# Minibinder variants against a Streptomyces SgcJ/EcaC family oxidoreductase

The target is an SgcJ/EcaC family oxidoreductase from Streptomyces: MPDPEALHRSLLASWNARDAAGFAGHFTEDGTSIGFDGSTVLGREAIEEHLTGIFDDHDPAAYVALVREIRPLGADSALLRADAGMVPPGGTDIEPAANAVQSLVAVRDGAADRWRIALFQNTPAAFHGDPEAADDLTRELREALRAEQL

The starting minibinder is: RREKEERLYELLQKFKEYLEEKGESIDEWNDLIRHFLGYGFIDLDEVIEEVKKNQSPKFYRLFKEFLKQ

All structures and binding outcomes here are computed predictions, not experimental measurements.

## 1. Arg1 to Asp

Suppose someone changes the binder's Arg1, which lies near the target's like-charged Arg18, to Asp. Would that be an upgrade for binding?

Yes, a predicted upgrade. Asp1 makes no steady target contact, so the benefit probably comes from removing repulsion. This variant becomes the reference, the design that later variants build on and are compared with.

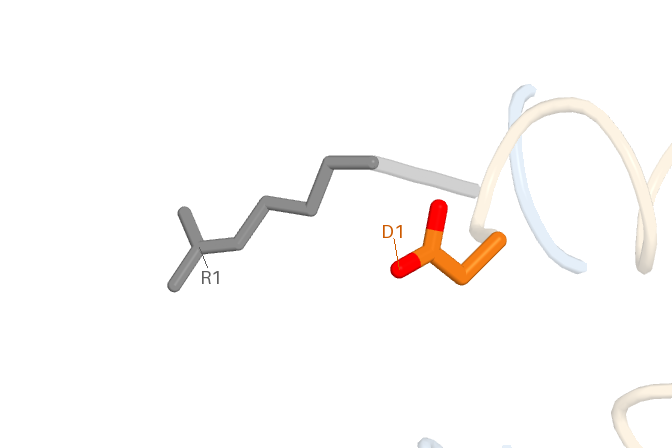
Arg1 to Asp, with the old side chain gray and the new one orange; target residues, blue in close-ups, are too distant to appear. These views use one predicted model apiece and draw its polar contacts as dashes; only those that persist from model to model count as bonds in the text.

## 2. Gly40 to Leu

The binder's loop residue Gly40 only grazes the target's His58, Asp59 and Pro60. Should I expect Leu here to boost binding?

No, expect a decline. Leu40 packs against the target's Ile54, His58 and Pro60, but binder Arg34 loses its contact with target Pro124. The loop may need glycine's flexibility or small size. Gly40 stays.

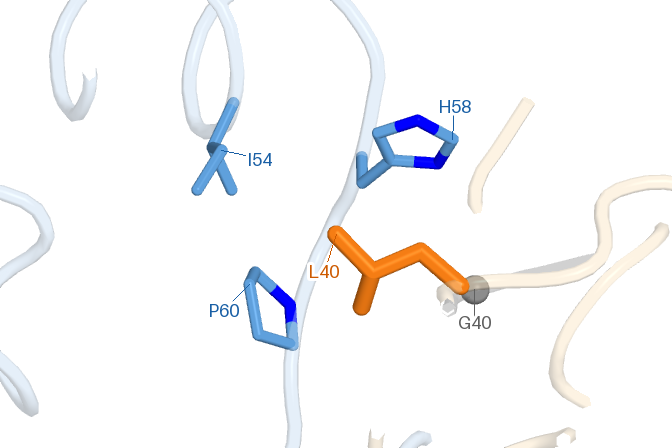
Gly40 to Leu, beside the target's Ile54, His58 and Pro60.

## 3. Gly38 to His

Gly38, in the binder's second helix, brushes the target's Trp15, Pro60 and Met86. How does His look for binding?

Promising: predicted binding improves. His38 rests against the target's Phe36 and Met86 and hydrogen-bonds to its Tyr63, apparently filling space that glycine leaves empty. The replacement joins the reference.

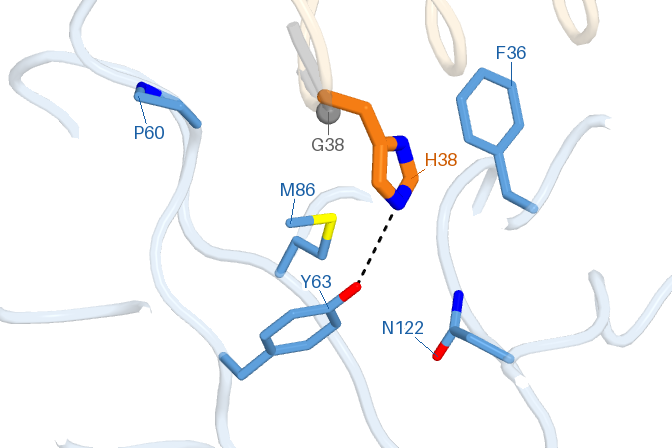
Gly38 to His, among the target's Phe36, Pro60, Tyr63, Met86 and Asn122.

## 4. Phe41 to Ile

The binder's loop residue Phe41 hardly reaches the target's His58. True or false: changing it to Ile would cost some binding.

False; modelled binding is retained. Ile41 is equally peripheral, and one sizeable hydrophobic side chain seems to serve as well as the other. The reference keeps Phe41.

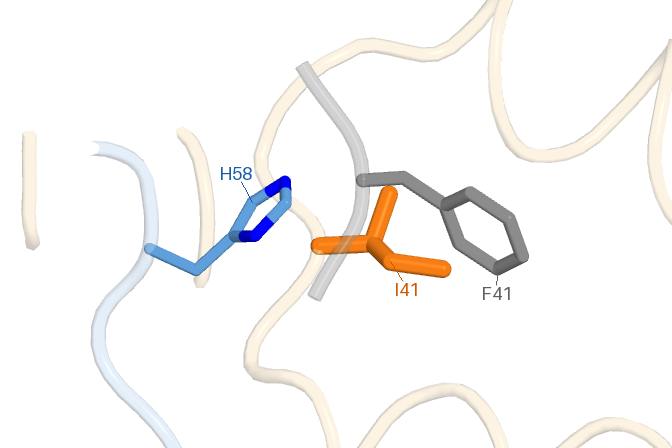
Phe41 to Ile, near the target's His58.

## 5. Gln13 to Tyr

Gln13, in the binder's first helix, hydrogen-bonds to the target's Glu95. Could you please tell me whether a Tyr13 variant loses or gains affinity?

It loses predicted affinity. Tyr13 both hydrogen-bonds to Glu95 and packs against it, but binder Tyr9 loses its own bond to that glutamate. The large ring may disturb its neighbor, and Gln13 stays.

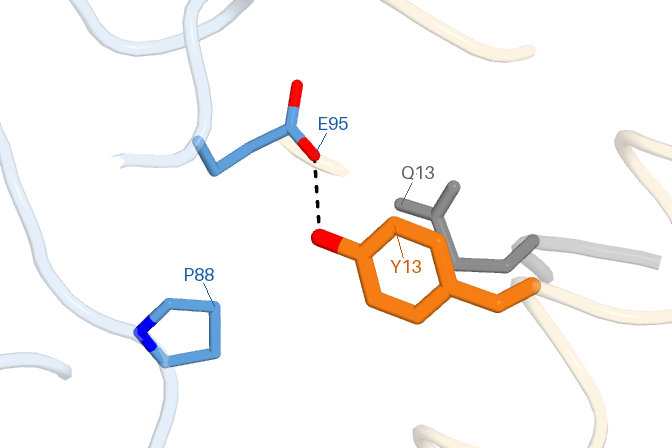
Gln13 to Tyr, with the target's Pro88 and Glu95.

## 6. Gln13 to Lys, Asn30 to Phe and His38 to Trp

Binder Gln13 bonds to target Glu95, Asn30 skims target Ala97, and His38 contacts target Phe36, Met86 and Tyr63. Would swapping in Lys13, Phe30 and Trp38 together be an upgrade?

No, a predicted downgrade, and none is kept. On the target, Lys13 forms a salt bridge with Glu95, Phe30 leans on Ala97, and Trp38 meets Trp15, Phe36, Tyr63 and Asn122. Trp38 lacks histidine's hydrogen bond and may be too bulky, but no single replacement can be blamed.

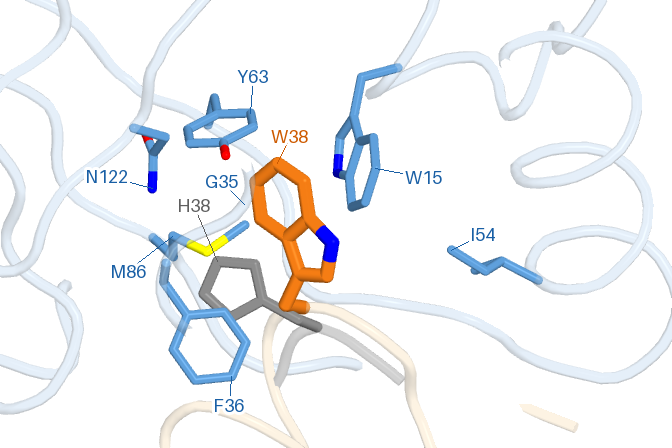
His38 to Trp, with target residues including Trp15, Phe36, Tyr63, Met86 and Asn122.

## 7. His38 to Asn

Binder His38 packs against the target's Phe36 and Met86 and bonds to its Tyr63. Should I expect a boost from Asn?

No, expect no change. Asn38 keeps both packing contacts without the hydrogen bond, suggesting that filling the space matters more than bonding to Tyr63. His38 remains.

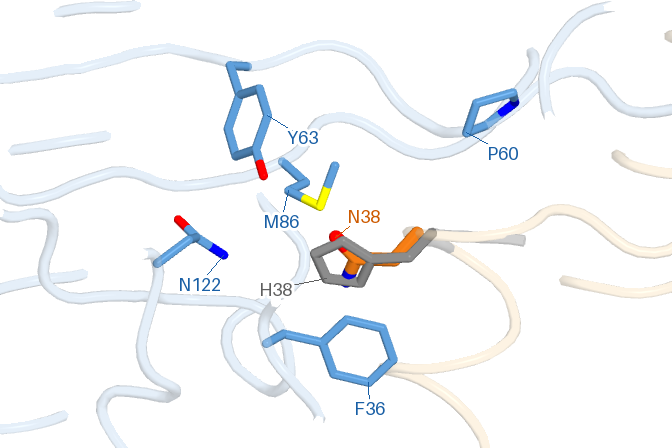
His38 to Asn, surrounded by the target's Phe36, Pro60, Tyr63, Met86 and Asn122.

## 8. Ile33 to Leu

Ile33, in the binder's second helix, lies against the target's Glu95. How does its isomer Leu look for binding?

Very poor; computed binding deteriorates sharply. Leu33 still touches Glu95, and the contacts do not explain so large a drop. Isoleucine's exact shape may matter, and it stays.

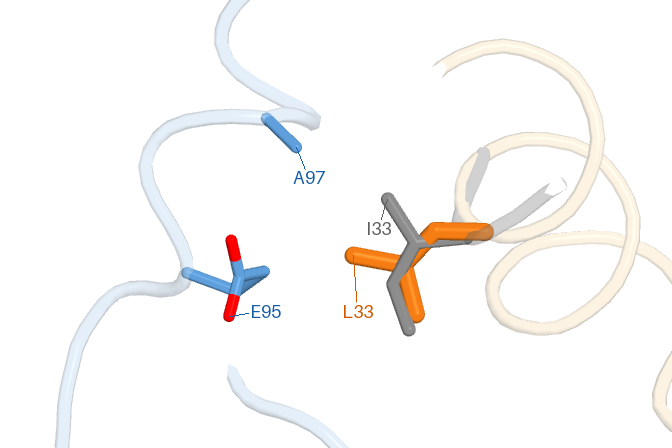
Ile33 to Leu, next to the target's Glu95 and Ala97.

## 9. Glu5 to Arg

Glu5, in the binder's first helix, rests on the target's Pro89. True or false: Arg here would cost some binding.

False; the model has it gaining. Arg5 keeps Pro89 and adds packing and a salt bridge with target Asp59, although binder Arg2 gives up its own bridge to that residue. A positive charge probably suits this acidic loop better than a negative one. The variant becomes the reference.

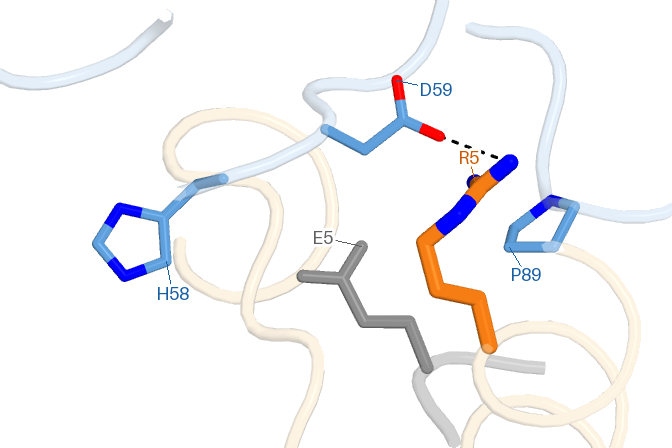
Glu5 to Arg, with the target's His58, Asp59 and Pro89.

## 10. Ile33 to Thr, Tyr39 to Gly and Phe41 to Asn

Binder Ile33 touches target Glu95, Tyr39 packs against target Phe36 and Ile54 and bonds to Asp37, and Phe41 grazes target His58. I'd be grateful to know whether Thr33, Gly39 and Asn41 together lose or gain affinity.

They lose a great deal of predicted affinity, and the binder can no longer be placed reliably on the target. Removing so much hydrophobic bulk may undermine the interface or the binder's fold, though the three effects cannot be separated. The reference stands.

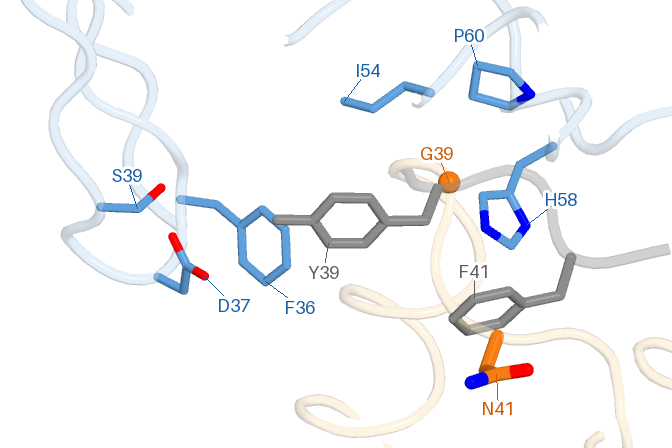
Tyr39 to Gly and Phe41 to Asn, with target residues including Phe36, Asp37, Ile54 and His58.

## 11. Glu6 to Lys

Glu6, in the binder's first helix, sits against the target's Pro89 and Gly90. Suppose it becomes Lys: is that an upgrade?

No, more of a wash in the prediction. Lys6 keeps only Pro89. Neither side chain has a charged partner on the target, which may be why the reversal matters little. Glu6 stays.

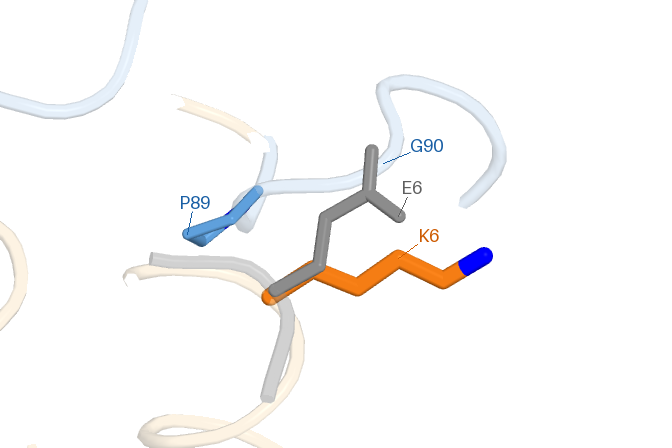
Glu6 to Lys, beside the target's Pro89 and Gly90.

## 12. Arg34 to Glu

Arg34, in the binder's second helix, packs against the target's Phe36 and Pro124 and hydrogen-bonds to its Ala97 backbone. Should I expect Glu to boost binding?

No, a decline is predicted. Glu34 keeps the packing and adds target Ala98, but the backbone bond disappears. That is a plausible cause, since glutamate cannot donate a hydrogen bond as arginine does. Arg34 is retained.

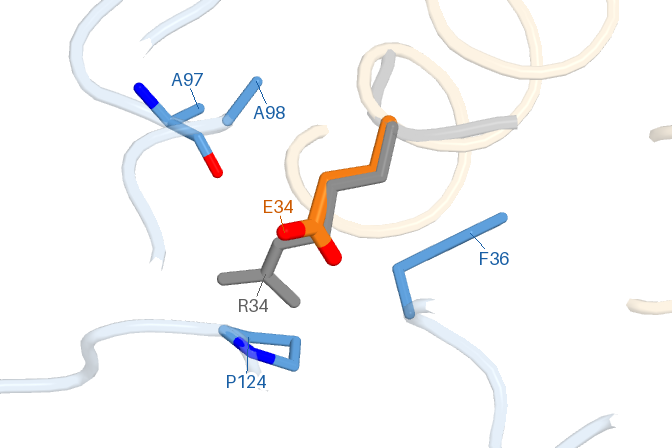
Arg34 to Glu, among the target's Phe36, Ala97, Ala98 and Pro124.

## 13. Phe41 to Ser

Binder Phe41 makes only glancing contact with the target's His58. How does Ser look for binding?

Poor; modelled binding deteriorates. Ser41 is just as marginal, while binder His35, Leu37 and His38 lose contact with target Phe36, Met86 and Trp15, respectively. Since Ile is tolerated, hydrophobic bulk here may support the binder's own shape. Phe41 stays.

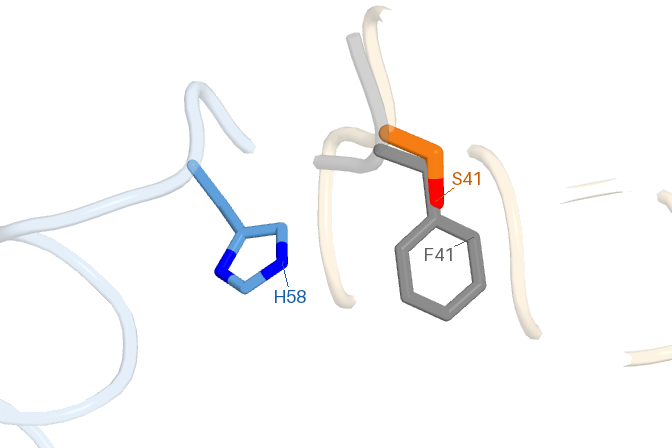
Phe41 to Ser, near the target's His58.

## 14. Gln13 to His, His35 to Arg and Ile42 to Lys

Binder Gln13 bonds to target Glu95, His35 rests on target Phe36, and Ile42 rests on target His58. True or false: introducing His13, Arg35 and Lys42 together would cost some binding.

False; predicted binding rises. His13 preserves the Glu95 bond, Arg35 keeps Phe36 and adds a salt bridge with target Asp37, and Lys42 only skims target Asp57 and His58. Added positive charge may suit this acidic surface, but the credit belongs to the group. All three enter the reference.

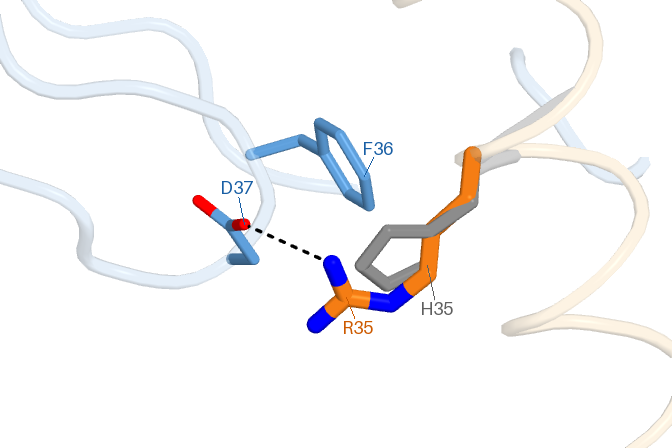
His35 to Arg, with the target's Phe36 and Asp37.

## 15. Lys42 to Arg

The binder's loop residue Lys42 lightly touches the target's Asp57 and His58. Would you kindly tell me whether Arg loses or gains affinity?

Neither gain nor loss is predicted. Arg42 packs against His58 but carries the same charge and forms no salt bridge, so the closer contact seems to add little. Lys42 remains.

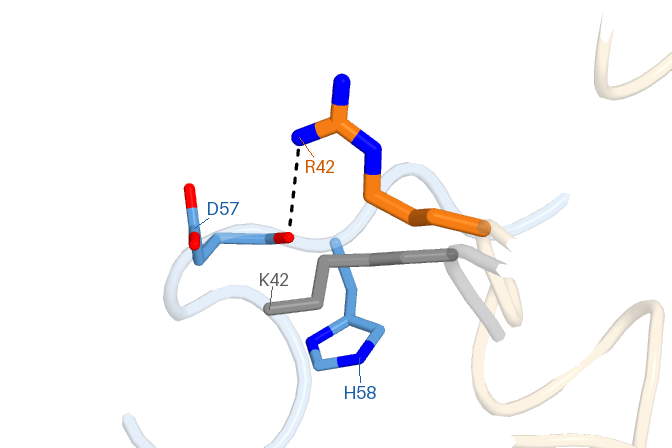
Lys42 to Arg, beside the target's Asp57 and His58.

## 16. Arg34 to Val, Phe36 to Val and Tyr39 to Trp

Binder Arg34 contacts the target's Phe36, Ala98, Pro124 and Ala97 backbone. The binder's own Phe36 rests on target Pro89, and its Tyr39 on target Ile54. Would swapping in Val34, Val36 and Trp39 be an upgrade?

No, a large predicted downgrade, so the reference is unchanged. Val34 packs against target Phe36, Ala97 and Ala98 but lacks the backbone bond, and Val36 has no steady target contact. Trp39 keeps Ile54 and adds packing and a hydrogen bond with target His58, while binder Arg35 loses its salt bridge. The losses likely outweigh the gains, though no one replacement is isolated.

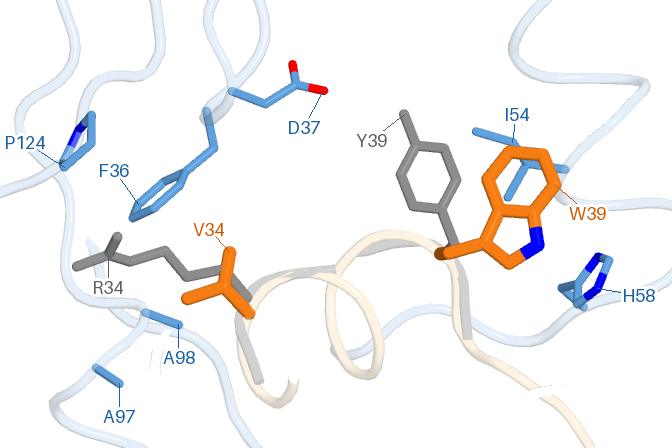
Arg34 to Val and Tyr39 to Trp, with the target's Phe36, Asp37, Ile54, His58, Ala97, Ala98 and Pro124.

## What does this target want from a binder?

The best design comes from variant 14 and is predicted to bind far better than the start. It carries Asp1, Arg5, His13, Arg35, His38 and Lys42: DREKRERLYELLHKFKEYLEEKGESIDEWNDLIRRFLHYGFKDLDEVIEEVKKNQSPKFYRLFKEFLKQ

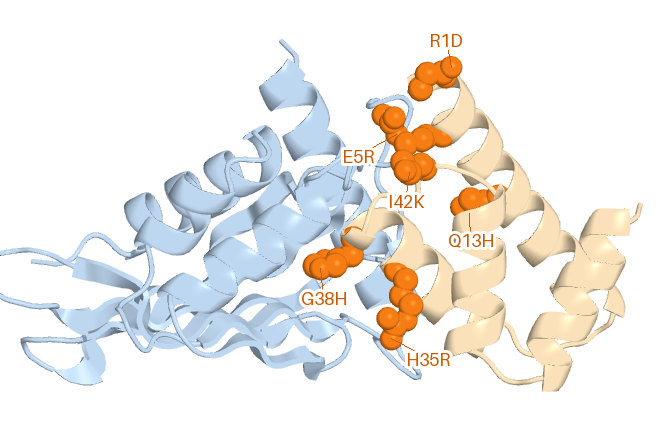
The final complex, with the target pale blue, the binder pale orange and the changed side chains as orange spheres.

The predictions favor an interface centered on the binder's second helix. Position 33 prefers Ile, against target Glu95, and position 34 an Arg that bonds to the target's Ala97 backbone. Position 38 suits a medium-sized side chain, His or Asn, against target Phe36. Binder Phe36 and Tyr39 cover target Pro89 and Ile54, respectively. Leu37, never varied, pairs its backbone with target Ala61 and packs against Met86, Pro88 and Glu95.

Around this core, the models favor positive charges and hydrogen-bond donors facing the target's acidic residues: Arg5 at Asp59, Tyr9 and His13 at Glu95, and Arg35 at Asp37, although His13 and Arg35 are tested only within a group. Near target Arg18, binder position 1 does better with Asp than Arg. The binder's loop does best with Gly40 and a hydrophobic residue at 41, while positions 6 and 42 tolerate the alternatives tried.

The predictions argue against Tyr13, Leu33, Glu34, Leu40 and Ser41 in the binder, and against shrinking several of its large interface side chains at once. Extra contacts alone do not guarantee better predicted binding.